Researcher: The target is Protein CR006 P-loop domain-containing protein from Spirosoma agri, and the binder is a nanobody, numbered sequentially along its chain.

Target: MKDKIIIFDDPLSSLDYNRRRRTVREIIKLVSKAKQVIVLSHNDALVHELYCAREVKKSRISYYIGQIEQSSVLLPFDIEDHVKGKDHLNKSYKSLKNFLASPNLSNKNDCLENIRIALESSIKKKNFTLIENHNKTFTDLIKTLEENTAILFRGQNDKSKVIDTLRDLDSVSWPVHHGQACDIDMNWSNSPENITLEELKGYVEDTINLIDHVL

Starting nanobody: QVQLQESGGGLVQAGGSLRLSCAVSGSTLPINRMGWYRQAPGKQREFVASILRAGNKYYRDSVKGRFTISRDNAKNTVYLQMNSLKPEDTAVYYCNAIFIDLDDGGRPYDYWGQGTQVTVSS

Backbone model:
């Protein structure tokens, strides 16, 4: 067995927690006995549990099988960053939906930041094959989307319209995200304190539409 | 030097129409968002309408169906067609333009016009 490579092709087809735990334990037992163990899976929880297992921490490598045009590619992948990004997306998206259910300005700065987090997380989730640097700002992610011809949007035929919408949403959240520690432009008058409820509602609606139907 | 020039304000009877225009000059950067805000005496400035470079439009609920925003990107000009005007639409209307400096991390810059008075009589 030490000279063998063991491949598990989608070893868990159900959401059963007990079966996932058992599957993980059996795979981990084989890691010490085989030359290499390769696990192919669509299940984020399985992959994350395997990745975080103590027994593999010094020998683990994770990849994503992505698609560029019509070709499959194998790309570096950080499952912990992916799971964190998914949680950030779910939380920020839910916060925006809650805002639409009861619009108010009490937490407008949090709302603006959640727009940015939700869009950033959605872009990273859908296009992680083309994002090499996890520290890219939302502004840099928009530039990546604009420049890369392999990135496709759902339900939109005009890439420039999507990019312009994203840049507008970037601009309204920019002061909240970056703070205002240094401002050398005297014409900065579109601060968060001046945003109206109707504007914020429109921005949140556009954000939700982008996440649900475009990105 | 960026300059915004508003035109088209005036006095009109309720139910009437006006068309506001705002031309932006002096910029080498594309304008990402153009819009209209208004301020009545003793009230805070409020959003009326805005339009992105790609044509996405946003409206204050009280003006939806009555006002139409449009822009001509070649002329850097935004228009606000105001129909079915009501006395509560009386205000100074301000043009706004937002530029984005991609070389400075996407930092936004916004500029405002001087305002044009719209007065709607009963």
């Amino acid at each position: 067995m030490k000279d063998k490579i063991i491949i598990f092709d989608d070893p868990l087809s159900s959401l059963d927690y007990n079966r996932r735990r058992r599957t993980v334990r059996e795979i981990i037992k084989l890691v010490s006995k085989a030359k290499q163990v390769i696990v192919l899976s669509h299940n984020d929880a399985l992959v994350h549990e395997l990745y975080c297992a103590r027994e593999v921490k010094k020998s683990r490598i994770s990849y994503y099988i992505g698609q560029i045009e019509q070709s499959s590619v194998l790309l570096p992948f950080d499952i912990e960053d992916h799971v964190k990004g998914k949680d950030h997306l779910n939380k920020s998206y839910k916060s925006l939906k809650n805002f639409l259910a009861s619009p108010n300005l009490s937490n407008k700065n949090d709302c603006l930041e959640n727009i940015r987090i939700a869009l950033e997380s959605s872009i990273k989730k859908k296009n992680f094959t083309l994002i090499e640097n996890h520290n890219k700002t939302f502004t840099d992610l928009i530039k990546t989307l604009e420049e890369n011809t392999a990135i496709l949007f759902r339900g939109q035929n005009d890439k420039s319209k999507v990019i312009d919408t994203l840049r507008d949403l970037d601009s309204v959240s920019w002061p909240v995200h970056h703070g205002q520690a240094c401002d050398i432009d005297m014409n900065w008058s579109n601060s968060p304190e001046n945003i109206t409820l109707e504007e914020l509602k429109g921005y949140v609606e556009d954000t939700i539409n982008l996440i649900d139907h475009v990105l | 030097q960026v300059q915004l020039q508003e035109s088209g304000g005036g006095l009109v009877q309720a139910g009437g129409s006006l068309r506001l225009s705002c031309a932006v000059s002096g910029s080498t950067l594309p304008i990402n968002r153009m819009g209209w805000y208004r301020q009545a005496p003793g009230k805070q400035r409020e959003f009326v309408a805005s339009i992105l470079r790609a044509g996405n439009k946003y409206y204050r609920d009280s003006v939806k169906g009555r006002f139409t925003i449009s822009r001509d990107n070649a002329k850097n000009t935004v228009y606000l067609q105001m129909n079915s005007l009501k006395p509560e639409d009386t205000a100074v209307y301000y043009c706004n333009a937002i530029f984005i400096d991609l070389d400075d991390g996407g930092r936004p810059y916004d500029y405002w016009g001087q305002g044009t008075q719209v007065t709607v009589s009963s």

What is the site like?

Modeller: It is a helical surface rich in acidic residues, with neighbouring loops that carry two tryptophans. All structures and outcomes here are computed, and none has been measured.

Researcher: Binder Asp110, in CDR3, touches and hydrogen-bonds to target Ser189 and Asn190. Would Asp110→Glu make a poorer binder?

Modeller: No, it is predicted to be about as good. Glutamate still bonds to target Ser189, which may be enough, although binder Arg107 loses its salt bridge to target Asp183. Only improvements are carried forward, so the starting design remains the baseline.

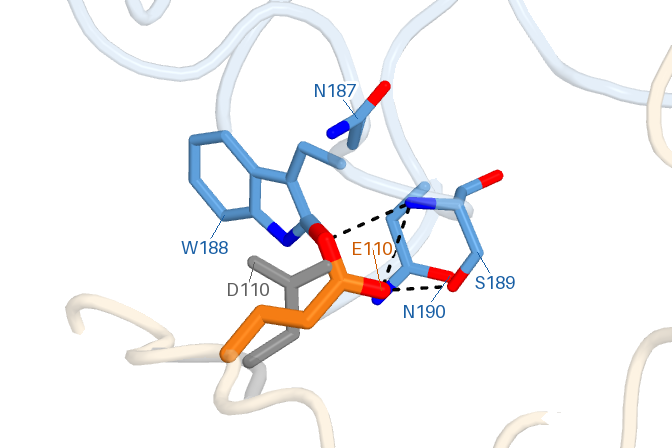
Asp110→Glu, with the old side chain gray, the new one orange and target Asn187, Trp188, Ser189 and Asn190 blue. Each close-up shows one of several predicted models, with close polar atoms joined by dashes; the text follows the consensus of the predictions, so the two can differ.

Researcher: Binder Lys57, in CDR2, has no steady target contact. With Lys57→Thr, is binding tightened or loosened?

Modeller: Seemingly neither, in the prediction. Threonine also stays clear of the target, which probably explains it.

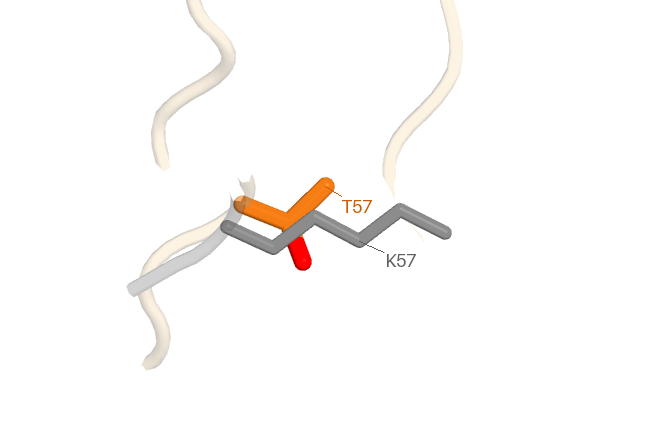
Lys57→Thr, with no target residue near enough to draw.

Researcher: Binder Tyr58, in CDR2, hydrogen-bonds to target Asp206, and binder Pro108, in CDR3, rests against target Ser171, Trp174 and Trp188. Does Tyr58→Trp/Pro108→Val weaken binding?

Modeller: Yes, predicted binding is far weaker. The mutant cannot be placed reliably on the target. Added bulk or the loss of proline's rigidity could be responsible.

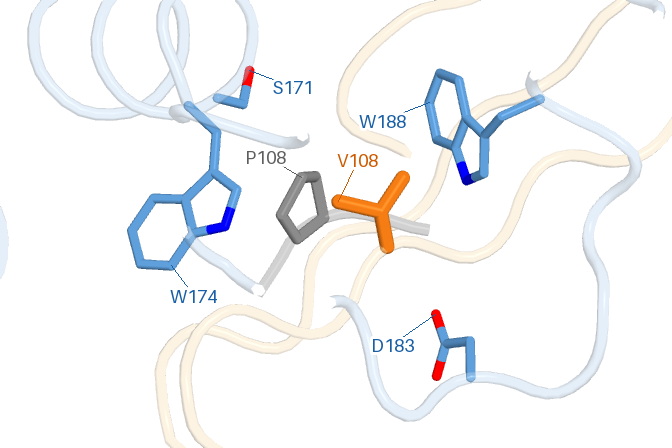
Pro108→Val beside target Ser171, Trp174 and Trp188.

Researcher: Binder Ile100, in CDR3, lies against target Arg167 and Ser171. Suppose Ile100→Val were present. Would binding suffer?

Modeller: No, it is expected to hold about level. Valine only grazes target Ser171, so the extra methyl group seems dispensable.

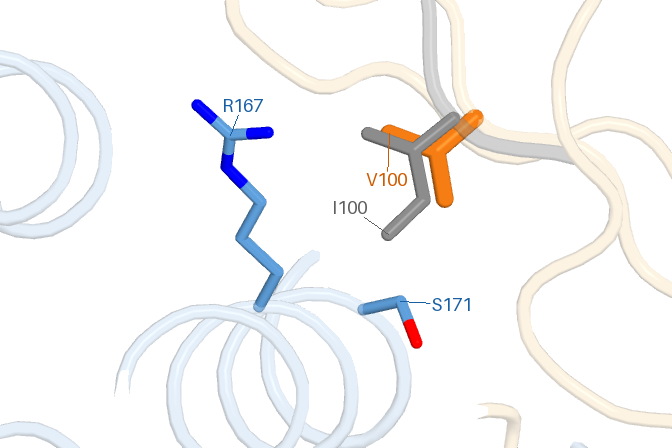
Ile100→Val beside target Arg167 and Ser171.

Researcher: In CDR2, binder Arg53 touches target Asp164, while binder Ala54 meets target Lys161 and bonds to Asp164 through its backbone. Does Arg53→Asn/Ala54→Asp tighten or loosen binding?

Modeller: It loosens it greatly, by prediction, and no dependable arrangement emerges. Removing a positive charge and adding a negative one plausibly repels this acidic patch, but the changes cannot be separated.

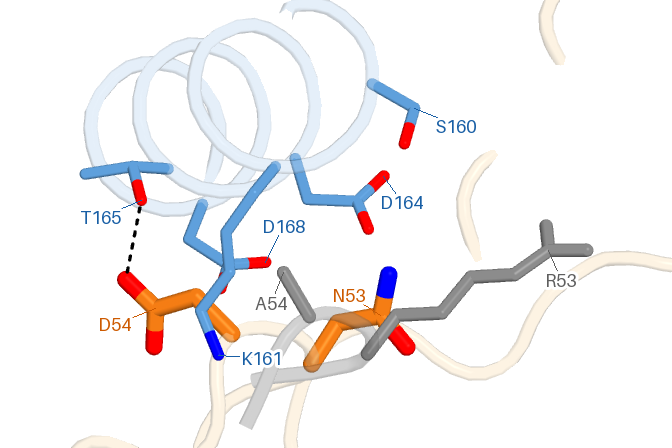
Arg53→Asn/Ala54→Asp near target Lys161, Asp164 and Asp168.

Researcher: Binder Arg33, in CDR1, forms a salt bridge with target Asp168 and a hydrogen bond with target Tyr203. Does Arg33→Trp make a weaker binder?

Modeller: Yes, a far weaker one as modelled. Tryptophan merely brushes the target, and binder Ala54 and Asn56 lose hydrogen bonds. A bulky neutral ring probably cannot replace a positive charge among these acids.

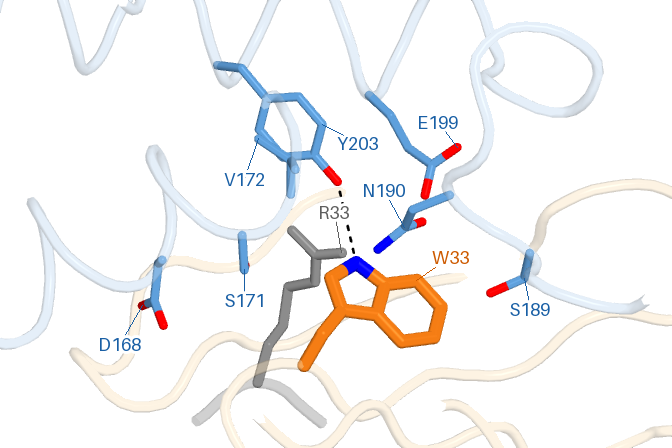
Arg33→Trp near target Asp168, Val172, Glu199 and Tyr203.

Researcher: The backbone of binder Gly105, in CDR3, hydrogen-bonds to target Thr139 and Trp174. Would Gly105→Ala give a poorer binder?

Modeller: No, computed binding is much as before. Both bonds survive, suggesting room for a methyl group.

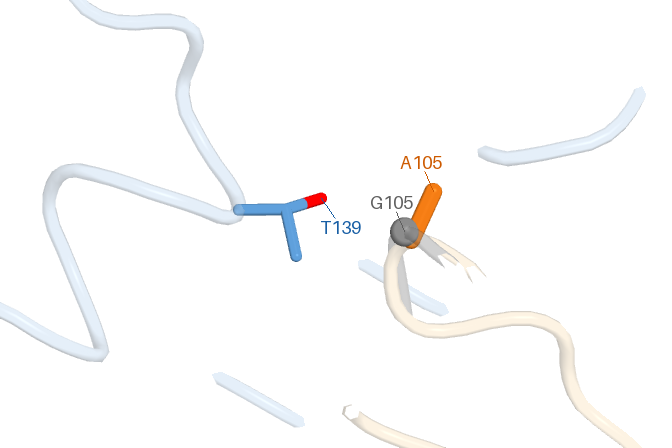
Gly105→Ala beside target Thr139.

Researcher: Binder Leu52, in CDR2, contacts target Thr165 and Asp168, and binder Tyr58 bonds to target Asp206. With Leu52→Val/Tyr58→Phe, is binding tighter or looser?

Modeller: Looser, by the look of the prediction. Valine keeps only target Asp168, and phenylalanine, lacking the hydroxyl, lies on target Gly202 and Tyr203. Binder Arg33 trades target Asp168 for Glu199, which loses its bond to binder Tyr37. Either change could be responsible.

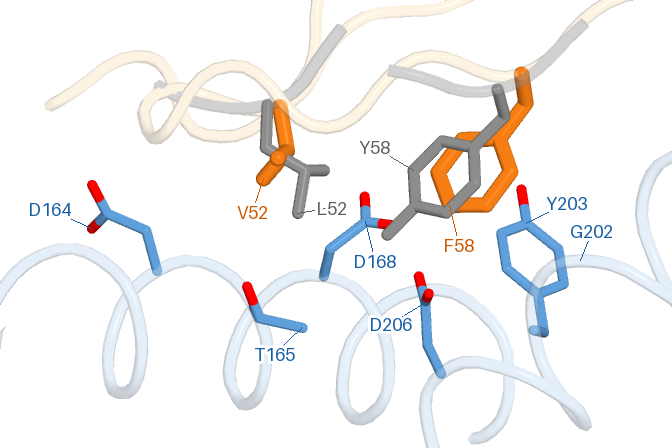
Leu52→Val/Tyr58→Phe near target Thr165, Asp168, Tyr203 and Asp206.

Researcher: Binder Tyr111, in CDR3, makes no lasting target contact. Does Tyr111→Phe weaken binding?

Modeller: No, predicted binding is essentially unchanged. Phenylalanine makes none either, so the hydroxyl appears unneeded.

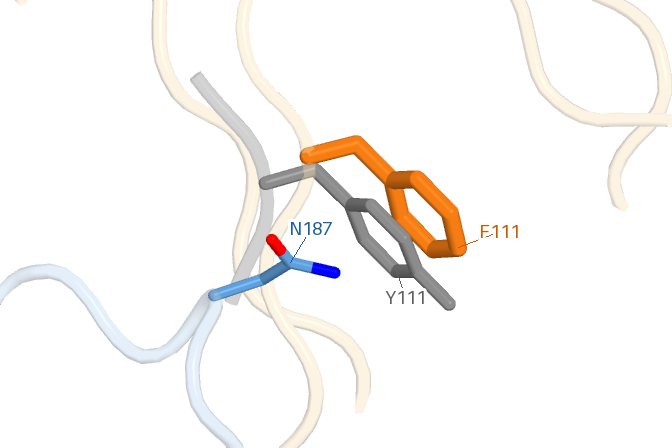
Tyr111→Phe near target Asn187.

Researcher: Binder Asn56, in CDR2, hydrogen-bonds to target Thr165. Suppose Asn56→Ser were present. Would the binder be poorer?

Modeller: No, it is predicted to be better, and this mutant becomes the baseline. Serine has no steady target partner here, so the contacts do not explain the gain.

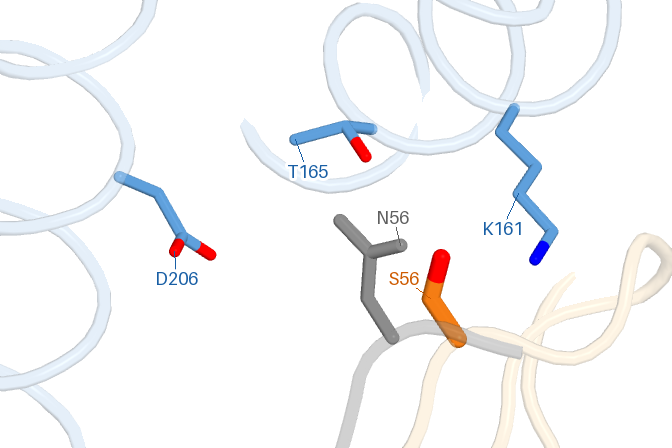
Asn56→Ser near target Lys161, Thr165 and Asp206.

Researcher: Binder Leu52 now rests on target Asp168. With Leu52→Lys, is binding tightened or loosened?

Modeller: Sharply loosened, in the model. Lysine touches target Asp168 and Tyr203 and even forms a salt bridge with Glu199. Perhaps stripping water from its charge costs more than the bridge repays.

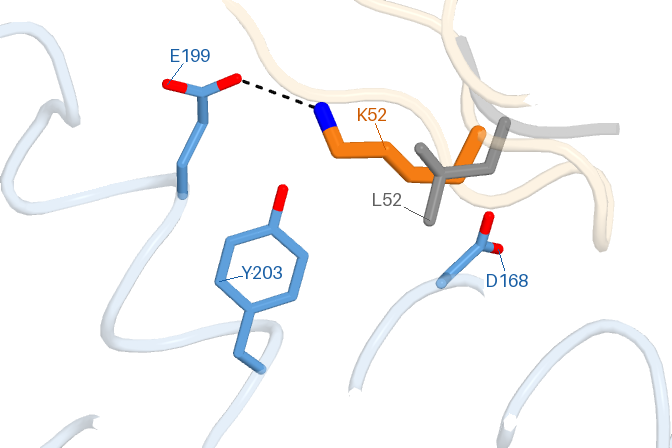
Leu52→Lys near target Asp168, Glu199 and Tyr203, with the old binder laid onto the new pose.

Researcher: Neither binder Pro30, in CDR1, nor binder Asp104, in CDR3, steadily touches the target. Does Pro30→Arg/Asp104→Glu make a weaker binder?

Modeller: No, a stronger one by prediction, and both changes join the baseline. Arginine forms a salt bridge with target Asp164 despite nearby target Arg167, while glutamate finds no partner. Binder Arg33 also gains a bond to target Ser189. The bridge is a plausible cause, but neither change is seen alone.

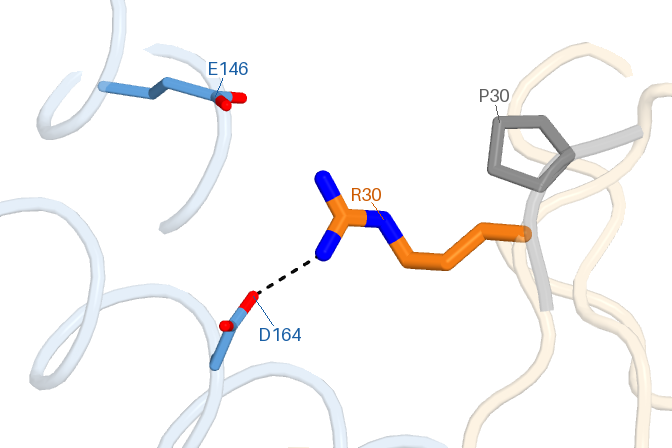
Pro30→Arg near target Glu146 and Asp164.

Researcher: Binder Gly105 now only skims target Thr139 and Trp174. Would Gly105→Asp make binding poorer?

Modeller: No, it is expected to be about as good, so glycine stays. Aspartate makes no steady contact, and the binder shifts. Its Arg30 loses the salt bridge, but new contacts with target Ser171, Val172 and Glu198 may compensate.

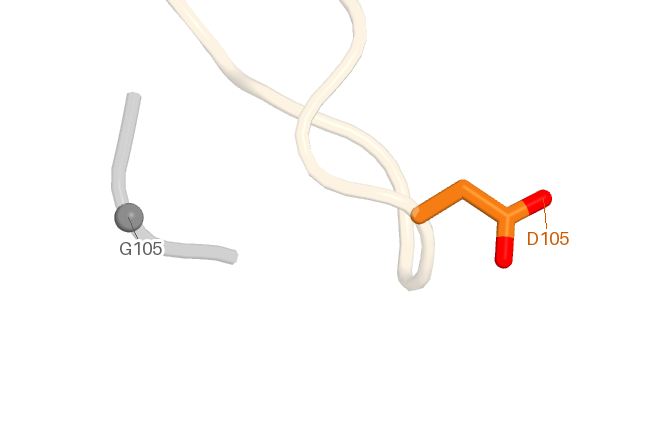
Gly105→Asp, with the old binder laid onto the new pose and no target residue close enough to draw.

Researcher: Binder Asn32, in CDR1, hydrogen-bonds to target Asp168. Does Asn32→Gly tighten or loosen binding?

Modeller: It tightens it, as computed, and enters the baseline. Glycine hardly reaches target Asp168, while binder Ile100 moves from target Arg167 to Ser171. A more flexible loop may settle better, though the contacts give no clear reason.

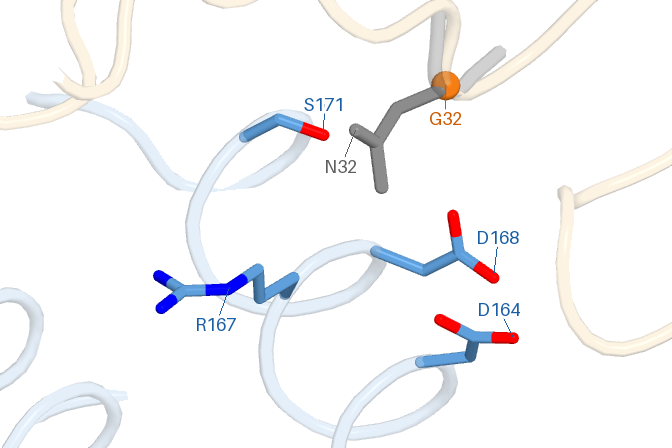
Asn32→Gly near target Arg167, Asp168 and Ser171.

Researcher: Binder Tyr58 now lies on target Glu199, Gly202 and Tyr203. Binder Asp110 contacts target Asn187 and Trp188 and bonds to Ser189. Does Tyr58→Ile/Asp110→Asn weaken binding?

Modeller: No, predicted binding is about the same, and the baseline stands. Isoleucine keeps tyrosine's contacts, while asparagine retains only target Asn187. New hydrogen bonds from binder Arg33 may offset the losses.

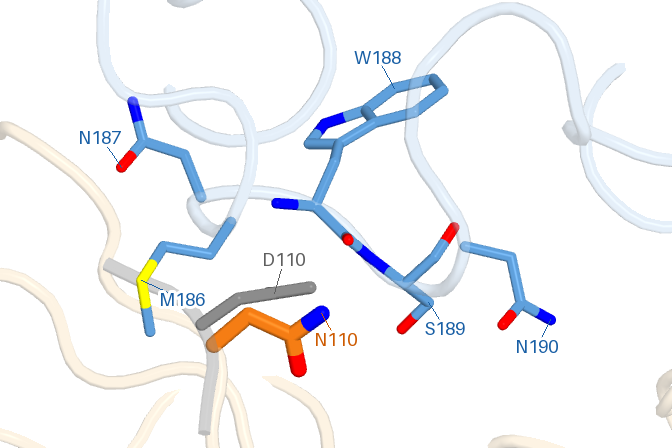
Asp110→Asn beside target Asn187, Trp188 and Ser189.

Researcher: Binder Phe99, in CDR3, has no regular target partner. Suppose Phe99→Leu were present. Would binding be poorer?

Modeller: No, modelled binding is about as good, probably because leucine also sits outside the interface.

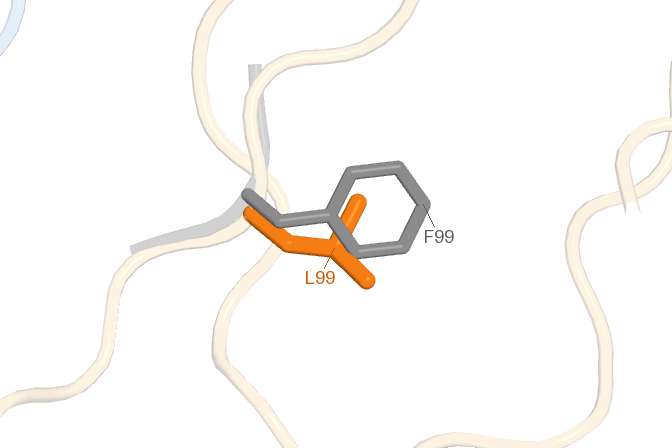
Phe99→Leu, with no target residue within drawing range.

Researcher: Binder Tyr58 still covers target Glu199, Gly202 and Tyr203, and binder Gly105 grazes target Thr139 and Trp174. With Tyr58→Leu/Gly105→Glu, is binding tighter or looser?

Modeller: Much looser, by prediction. Leucine keeps those contacts and glutamate makes none, while binder Arg30 and Ser50 lose their bonds to target Asp164 and Glu199, respectively. Yet similar changes at both positions are tolerated in other mutants, one also lacking the Arg30 bridge, so the cause is unclear.

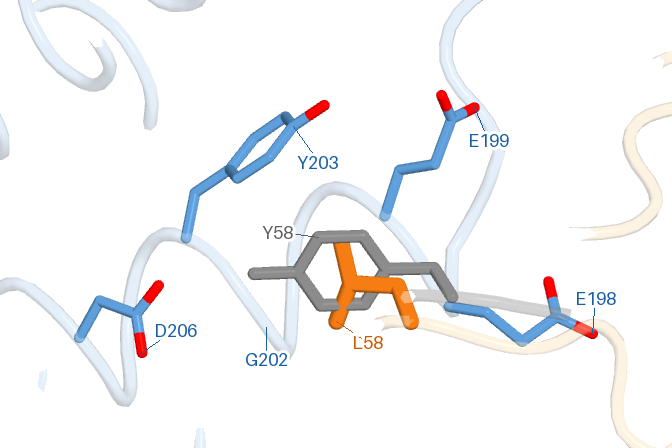
Tyr58→Leu beside target Glu199, Gly202 and Tyr203.

Researcher: In this baseline, binder Leu52 sits against target Asp168 and Tyr203. Does Leu52→Lys make a weaker binder here?

Modeller: Yes, it is again predicted to be far weaker. Lysine keeps both contacts and pairs with target Asp206, which loses a hydrogen bond it now has with binder Ser56. Two different salt bridges with the same outcome suggest that this spot accommodates lysine's charge poorly.

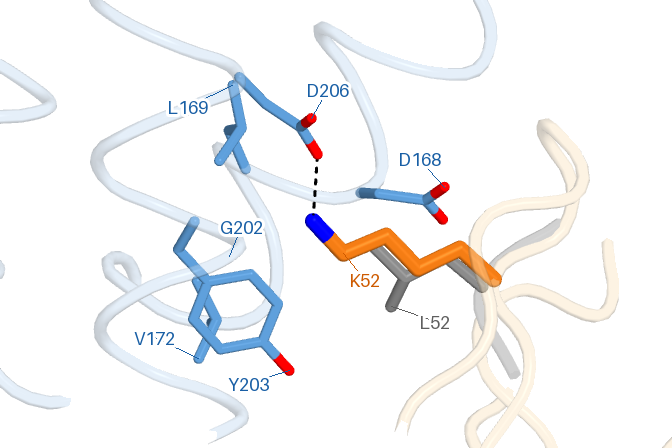
Leu52→Lys near target Asp168, Val172, Tyr203 and Asp206.

Researcher: Which design is best overall?

Modeller: The one carrying Pro30→Arg/Asn32→Gly/Asn56→Ser/Asp104→Glu. It is predicted to bind far better than the start, with a confidently modelled interface.

Final nanobody: QVQLQESGGGLVQAGGSLRLSCAVSGSTLRIGRMGWYRQAPGKQREFVASILRAGSKYYRDSVKGRFTISRDNAKNTVYLQMNSLKPEDTAVYYCNAIFIDLDEGGRPYDYWGQGTQVTVSS

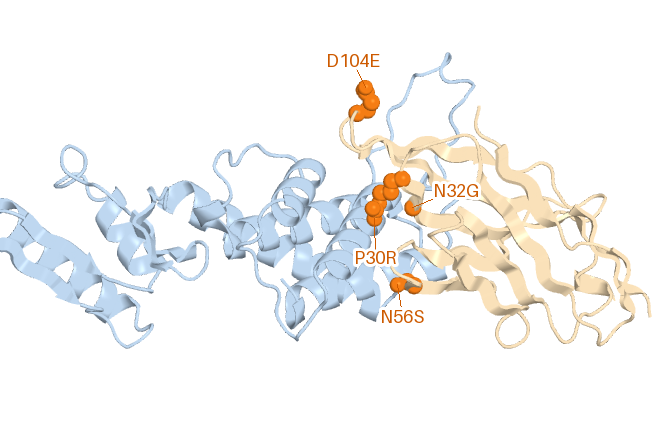
The final complex, with the target pale blue, the binder pale orange and side chains that differ from the start as orange spheres.

Researcher: What does this target want from a binder?

Modeller: The predictions favor arginines facing its acidic helices: binder Arg30 and Arg53 pair with target Asp164, and binder Arg33 with target Glu199. They favor uncharged packing against target Tyr203 from binder Leu52 and Tyr58, though the latter's ring is not always needed, and small residues at binder positions 32 and 56. In CDR3, binder Arg107 and Pro108 lie on target Trp174, with the proline also on Trp188, while binder Asp110 bonds to target Ser189 but accepts similar polar residues.

They argue against tryptophan at binder position 33 and lysine at 52, even when lysine finds a salt bridge. They also disfavor, as pairs, Arg53→Asn/Ala54→Asp, Tyr58→Trp/Pro108→Val, Tyr58→Leu/Gly105→Glu and, less strongly, Leu52→Val/Tyr58→Phe.